# Mutating a nanobody against a ureidoglycine aminohydrolase cupin protein

The target was an (S)-ureidoglycine aminohydrolase cupin domain-containing protein from Gammaproteobacteria, possibly just one domain of it.

Target: MEYIELLSVDGVSTFKKQKIASKIHEPLGDYSEPFQVRQLFFREFDEHRVFDWHCAPRAQFIFYLAGEVKITTSSGEQHTFRAGDILLAKDLCGKGHVSETLTPGRAVIAVLDHNPADGRQ

Starting nanobody, numbered sequentially along the chain: QVQLQESGGGLVQPGGSLRLSCAASGSTSSITQMGWYRQVPGKERELVATINDEGLTYFADSARGRFTISRGNAKNTVYLQMNNLKPEDTAVYYCWSLTYLYPPIKTWGQGTQVTVSS

Computed backbone of the complex, before any changes:
Amino acid sequence: MEYIELLSVDGVSTFKKQKIASKIHEPLGDYSEPFQVRQLFFREFDEHRVFDWHCAPRAQFIFYLAGEVKITTSSGEQHTFRAGDILLAKDLCGKGHVSETLTPGRAVIAVLDHNPADGRQ
Amino acid sequence: QVQLQESGGGLVQPGGSLRLSCAASGSTSSITQMGWYRQVPGKERELVATINDEGLTYFADSARGRFTISRGNAKNTVYLQMNNLKPEDTAVYYCWSLTYLYPPIKTWGQGTQVTVSS
């Protein structure tokens, strides 16, 4: 299962394509390792809302269910998230990103129990 | 509502040191990140340093190695220790905070002047 990782590299939020590995193989399907989630949010958003420069406050999965959200980094990279897209937001420091809702939509936010181990800047 | 008050700015000679403080008041329990931007008149604000509520820090290249940032979470205060100051560090320094609500809210202080000159 593919997702987009948004992480801070030398204070610049950067997009990276990632894949969740299947670890558990069963007749009903293949499953990843379990993730520990401390909070779950169901989000509905209106169109044309701009959340100015900010970092992700926690490592969190965002599952986009409907609508379109554009995320822009300080390097000028952009990615538009749509229904079925998965974001792991973990740019916990630096300049962060701008988030803009292009349409009305819905997402689920799963806040991870602790920040994943990674290269901290 | 979060309000930020900076202090500790002033005039210093090149090579000197200053310590800036930023005290957060109001609804501070949701603050997840704080930091400092600076602005030279006629230019855009530039990031100086950030610290999150887990102690992860970031420094711009211009500040790395000379500045340190720390956070006293019990007081909701952030400190910027600026050492070996240079004329290029002359600016208004703004504290900012990020509150993790939906939507996230970014709050700015009113700024404190730092002047580095002989």

All structures and changes in binding described here were computed, not measured.

## Around the target's Pro57, Arg58 and Phe51

In the predictions, the T32I/N52M variant looked like a worse binder than the starting design. The binder's Thr32, in CDR1, had rested against the target's Pro57, while Asn52, in CDR2, only grazed the target's Leu92. Both mutations replaced a small polar side chain with a larger hydrophobic one. The variant could not be placed reliably on the target, and neither mutation could be singled out. The starting design remained the template, the best design so far and the base for the next variant.

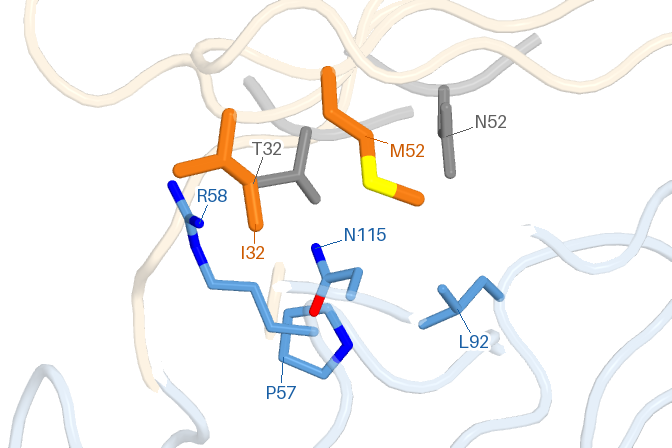
T32I/N52M near the target's Pro57, Arg58, Leu92 and Asn115, with old side chains in gray, new ones in orange and target residues in blue. These views use one predicted model apiece and draw its polar contacts as dashes; the text follows the consensus of the predictions, so the two can differ.

Swapping in D53N/P103Y was predicted to make the nanobody a stronger binder. In CDR2, Asp53 had formed a salt bridge with the target's Arg58, whereas neutral Asn53 made no lasting contact. In CDR3, Tyr103 lay against the target's Phe51 as Pro103 had, but offered a broader, aromatic surface.

Other contacts shifted too. The binder's Gln33 moved its hydrogen bond from the backbone of the target's Leu92 to that of Gly94, and Asn52 took up a bond to the Leu92 backbone. The binder's Tyr100 gained packing against the target's His54, while Tyr58 lost the target's Cys93 and Tyr102 lost its Ile109. Aromatic packing may have helped, but the two mutations were not separated. This variant became the template.

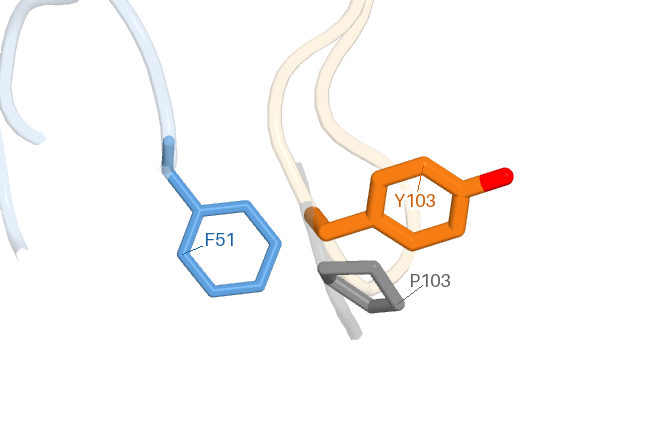
P103Y beside the target's Phe51.

## Facing the target's Gly94 and His54

T57A/Y58G greatly weakened predicted binding. The binder's Thr57 had made only glancing contact with the target's Cys93 and Gln121, but Tyr58, also in CDR2, covered the target's Asp10, Gly11 and Gly94. Glycines leave the backbone exposed, which suits a flat ring. Removing that ring was the likelier cause, though it was not tested alone, and the variant had no dependable pose.

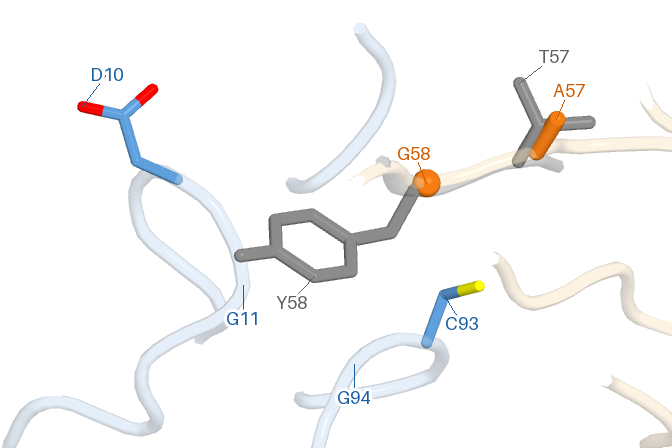
T57A/Y58G laid onto the template's pose, with the target's Asp10, Gly11, Cys93 and Gly94.

As for Y100V, the nanobody ended up binding much worse in the model. Its CDR3 residue Tyr100 had spanned the target's His54 and Pro57, two rings that pair well with an aromatic face. Short, branched valine probably could not cover both, and no clear binding position emerged.

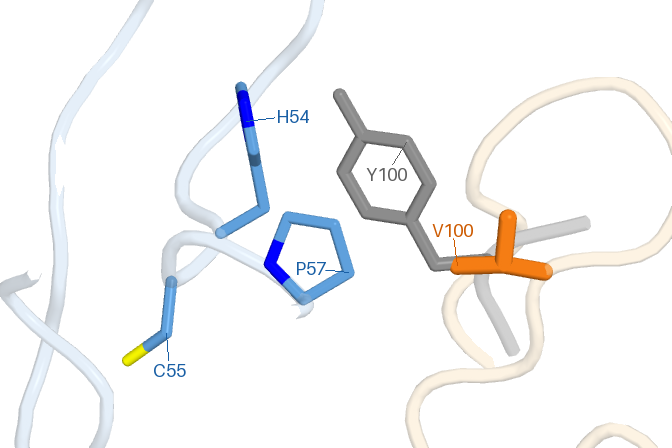
Y100V laid onto the template's pose, with the target's His54, Cys55 and Pro57.

In our computational screen, T50E/L98R was predicted to weaken binding sharply. The binder's Thr50, in CDR2, had hydrogen-bonded to the backbone of the target's Gly94, and Leu98, in CDR3, had sat against the target's His54. Each mutation put a charge where a neutral side chain had met the target. Burying a charge without a partner is costly, but with the variant's placement uncertain, this was only a possible explanation.

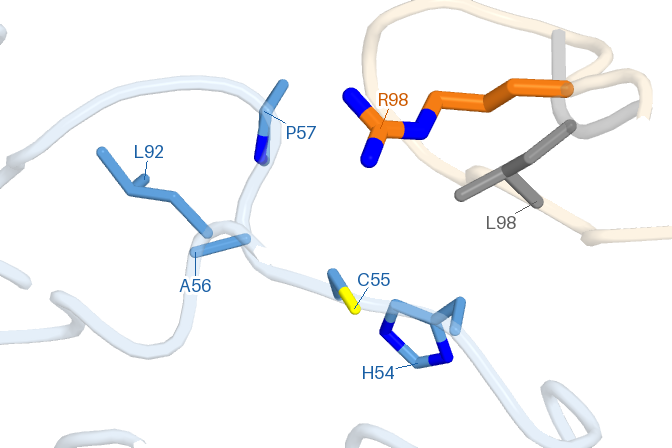
L98R near the target's His54, Cys55, Ala56, Pro57 and Leu92.

## CDR2 beside the target's Asn115

The E54Q variant looked, by prediction, like neither a better nor a worse binder than the template. The binder's Glu54 had hydrogen-bonded to the target's Asn115, while Gln54, similar in size but uncharged, merely brushed Asn115 and Leu92. Neither the charge nor the bond seemed to matter much. The template was retained.

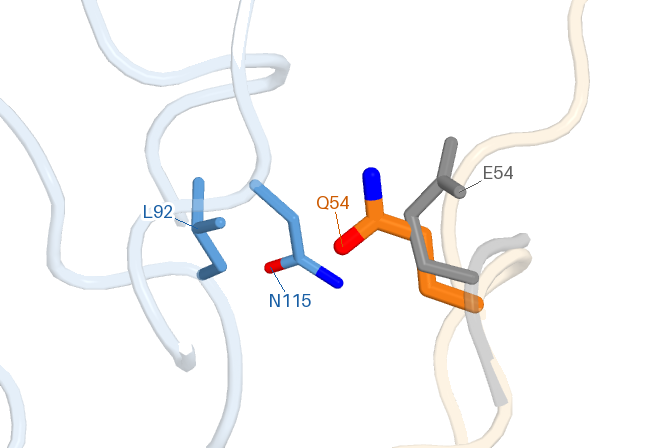
E54Q beside the target's Leu92 and Asn115.

Swapping in E54P was expected to leave the nanobody a weaker binder. Proline could not reproduce the bond from Glu54 to the target's Asn115, but glutamine had lost that bond at no cost. More plausibly, proline's rigid ring and missing backbone NH disturbed the CDR2 loop, although the modelled complex was too uncertain to show this.

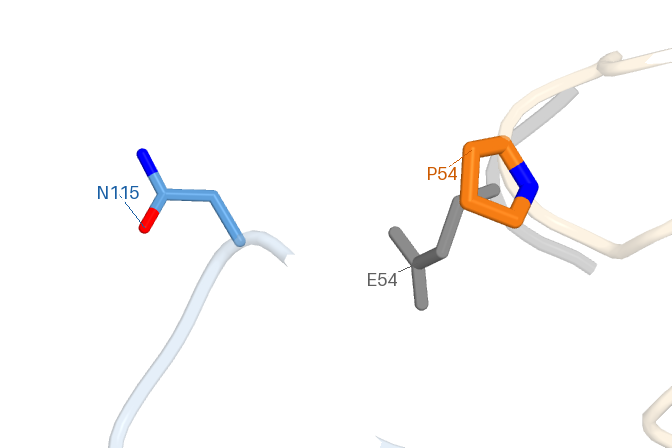
E54P near the target's Asn115.

## Across the target's Gly94 and His54 loops

Y58Q/P104L substantially weakened binding in the calculations. Flexible, polar glutamine replaced the binder's Tyr58 ring over the target's Asp10, Gly11 and Gly94. In CDR3, leucine replaced Pro104, which had nestled against the target's Phe51 and His54 and probably stiffened the loop. No trustworthy pose was found, and either mutation, or both, could have been responsible.

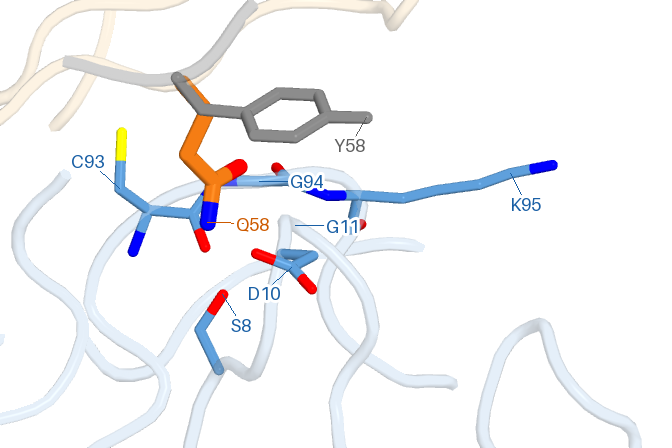
Y58Q laid onto the template's pose, with the target's Ser8, Asp10, Gly11, Cys93, Gly94 and Lys95.

As for T32N/Q33K, the nanobody was predicted to bind far worse. In CDR1, Thr32 had leaned on the target's Pro57, and Gln33 had hydrogen-bonded to the target's Gly94 backbone. Asparagine lacks threonine's methyl group, and lysine replaces a neutral amide with a positive charge. Either might have fitted poorly, but the variant settled into no convincing position that could tell them apart.

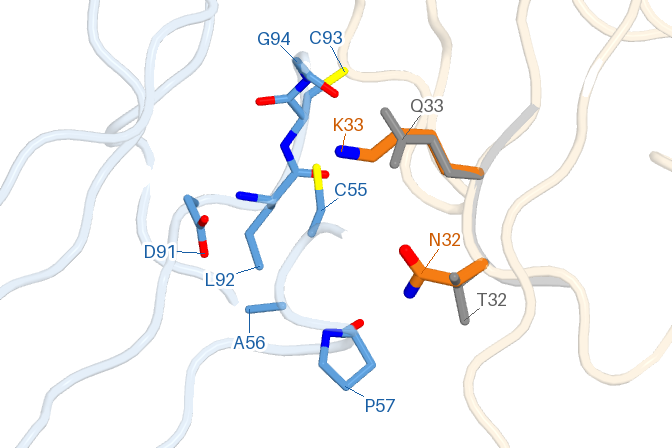
T32N/Q33K laid onto the template's pose, with the target's Cys55 to Pro57 and Asp91 to Gly94.

In our screen, T50L was predicted to leave binding essentially unchanged. The binder's Leu50 packed against the target's Gly94 where Thr50 had made a hydrogen bond, and Asn52 gained packing against the target's Cys93. The new contacts may have offset the lost bond. The template kept Thr50.

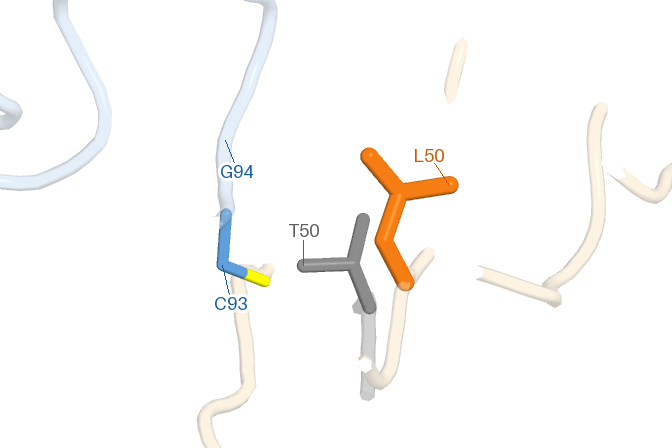
T50L beside the target's Cys93 and Gly94.

## CDR3 along the target's Trp53 to Pro57

Computationally, the Y100L variant looked like a far worse binder than the template. Leucine reaches farther than valine, yet it too gave no reliable complex when it replaced the binder's ring over the target's His54 and Pro57. Hydrophobicity alone was apparently not enough here.

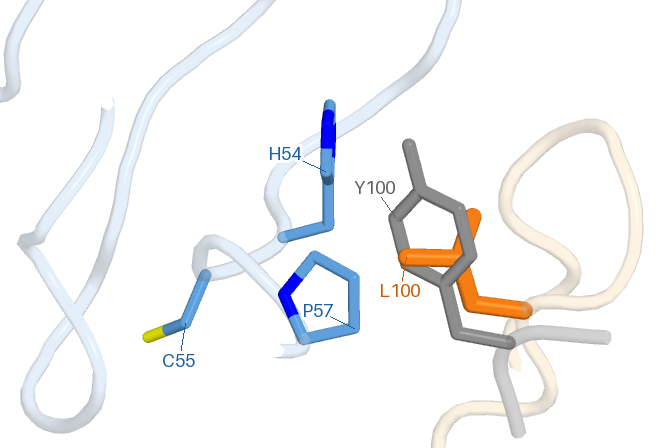
Y100L near the target's His54, Cys55 and Pro57.

Swapping in E54D/K106N was predicted to give a stronger binder. In CDR3, Lys106 had only skimmed the target's Asp52 and Trp53, whereas the shorter Asn106 hydrogen-bonded to the Trp53 backbone. In CDR2, Asp54 gave up the bond to the target's Asn115 and found no stable partner. The binder's Gln33 also gained packing against the target's Cys93, and Leu98 against its Cys55. A compact amide suits an exposed backbone, so Asn106 may have contributed, but neither mutation was tested alone. This variant became the template.

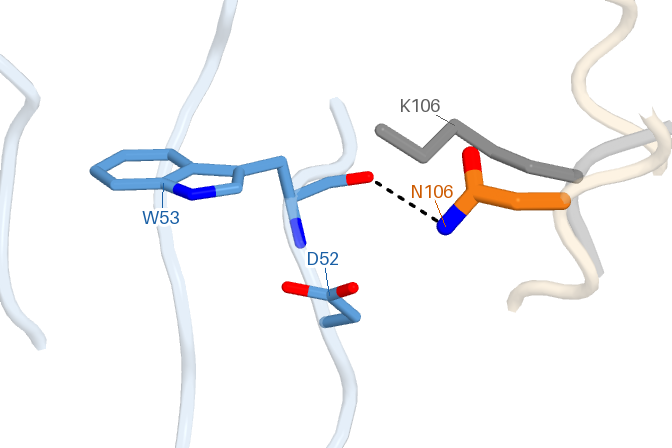
K106N beside the target's Asp52 and Trp53.

Y100F had no appreciable effect on predicted binding. The binder's Phe100 covered the target's His54 and Pro57 just as tyrosine had. Together with the valine and leucine results, this suggested that the aromatic ring mattered and its hydroxyl did not. Tyr100 stayed in the template.

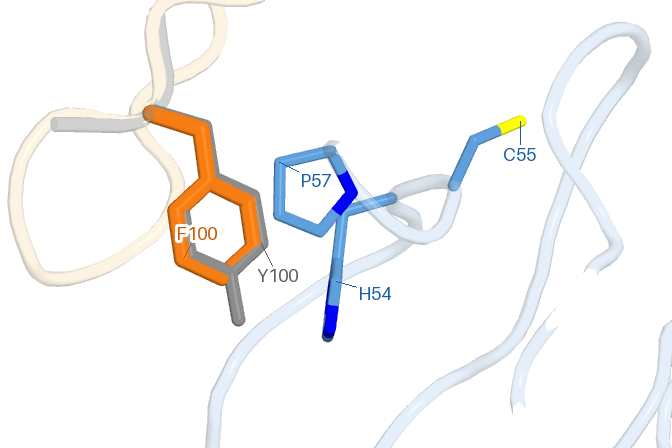
Y100F against the target's His54, Cys55 and Pro57.

## Beside the target's Cys93 and Pro57

As for T50S, the nanobody ended up binding far better in the model. In this template the binder's Thr50 made only light contact with the target's Cys93 and Gly94, and so did Ser50, which is one methyl group smaller. Elsewhere, the binder's Asn52 gained packing against Cys93, and Tyr58 lost contact with the target's Asp10. These shifts did not explain so large a gain: the same Asn52 contact had appeared with leucine to no benefit, and leucine's tolerance in the earlier template argued against simple crowding. T50S was carried forward.

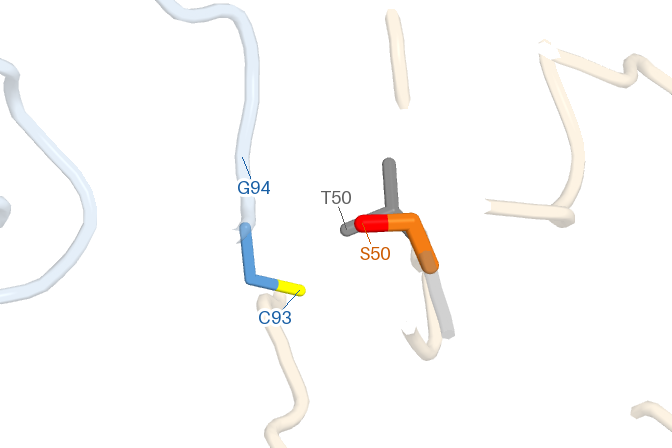
T50S beside the target's Cys93 and Gly94.

Screened on the Ser50 template, Y100F was again predicted to leave binding about the same. Either ring on the binder packed against the target's His54 and Pro57, supporting the view that the hydroxyl was dispensable. Tyrosine was kept.

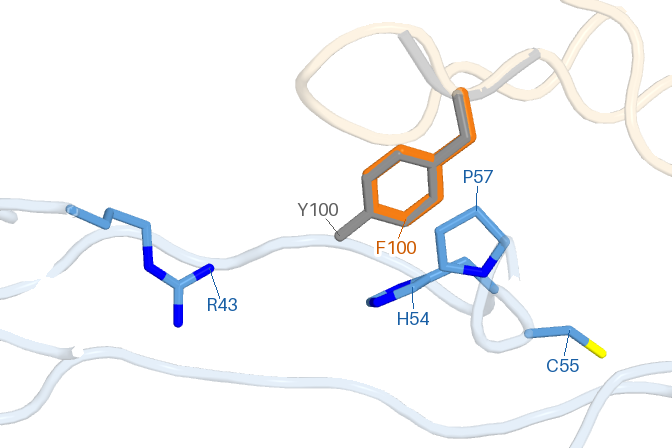
Y100F with the target's Arg43, His54, Cys55 and Pro57.

The I51V variant looked, in the predictions, about as good a binder as the template. The binder's Ile51, in CDR2, scarcely reached the target's Cys93, and the same was true of valine. Trimming one carbon from so marginal a contact apparently mattered little, and Ile51 was retained.

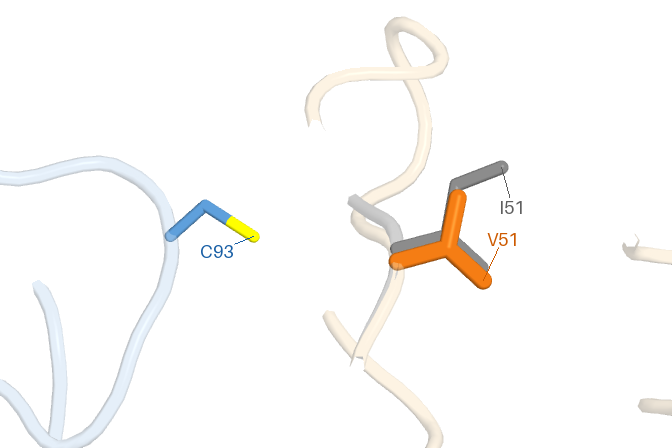
I51V near the target's Cys93.

## What the predictions favored at this interface

The best design carried T50S/D53N/E54D/P103Y/K106N. It was predicted to bind far better than the starting nanobody, with moderate confidence in the modelled interface.

Final sequence: QVQLQESGGGLVQPGGSLRLSCAASGSTSSITQMGWYRQVPGKERELVASINNDGLTYFADSARGRFTISRGNAKNTVYLQMNNLKPEDTAVYYCWSLTYLYYPINTWGQGTQVTVSS

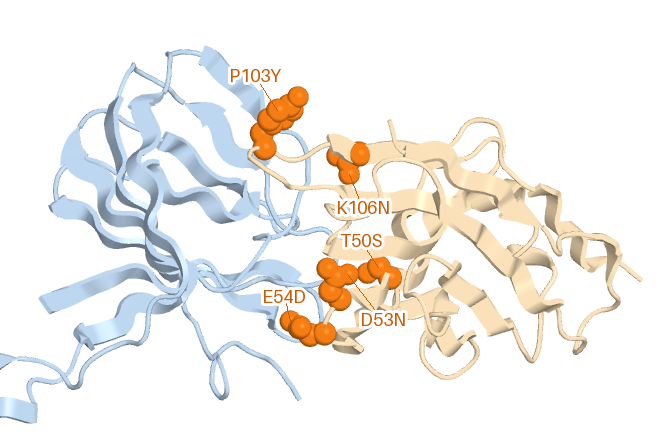
The final complex, with the target in pale blue, the binder in pale orange and side chains that differ from the start as orange spheres.

Along the target's Phe51 to Pro57, the predictions favored rings and neutral side chains from CDR3. The clearest need was an aromatic residue at binder position 100, tyrosine or phenylalanine, over the target's His54 and Pro57. The binder's Tyr103 and Pro104 covered Phe51, Leu98 packed against His54 and Cys55, and Asn106 bonded to the Trp53 backbone, though none of these was tested individually.

At the target's Leu92 to Lys95, the favored design offered amides to the backbone, from Gln33 and Asn52, and hydrophobic packing from Leu56 and the framework's Leu47. Its Tyr58 lay over the target's Gly11 and Gly94. Serine was the preferred residue at binder position 50, while the salt bridge to the target's Arg58 and the hydrogen bond to its Asn115 appeared expendable.

The predictions argued against valine or leucine at binder position 100 and proline at 54. Less firmly, because these mutations came in pairs, they also discouraged replacing Thr32, Asn52, Tyr58 or Pro104, or introducing charges at positions 33, 50 and 98.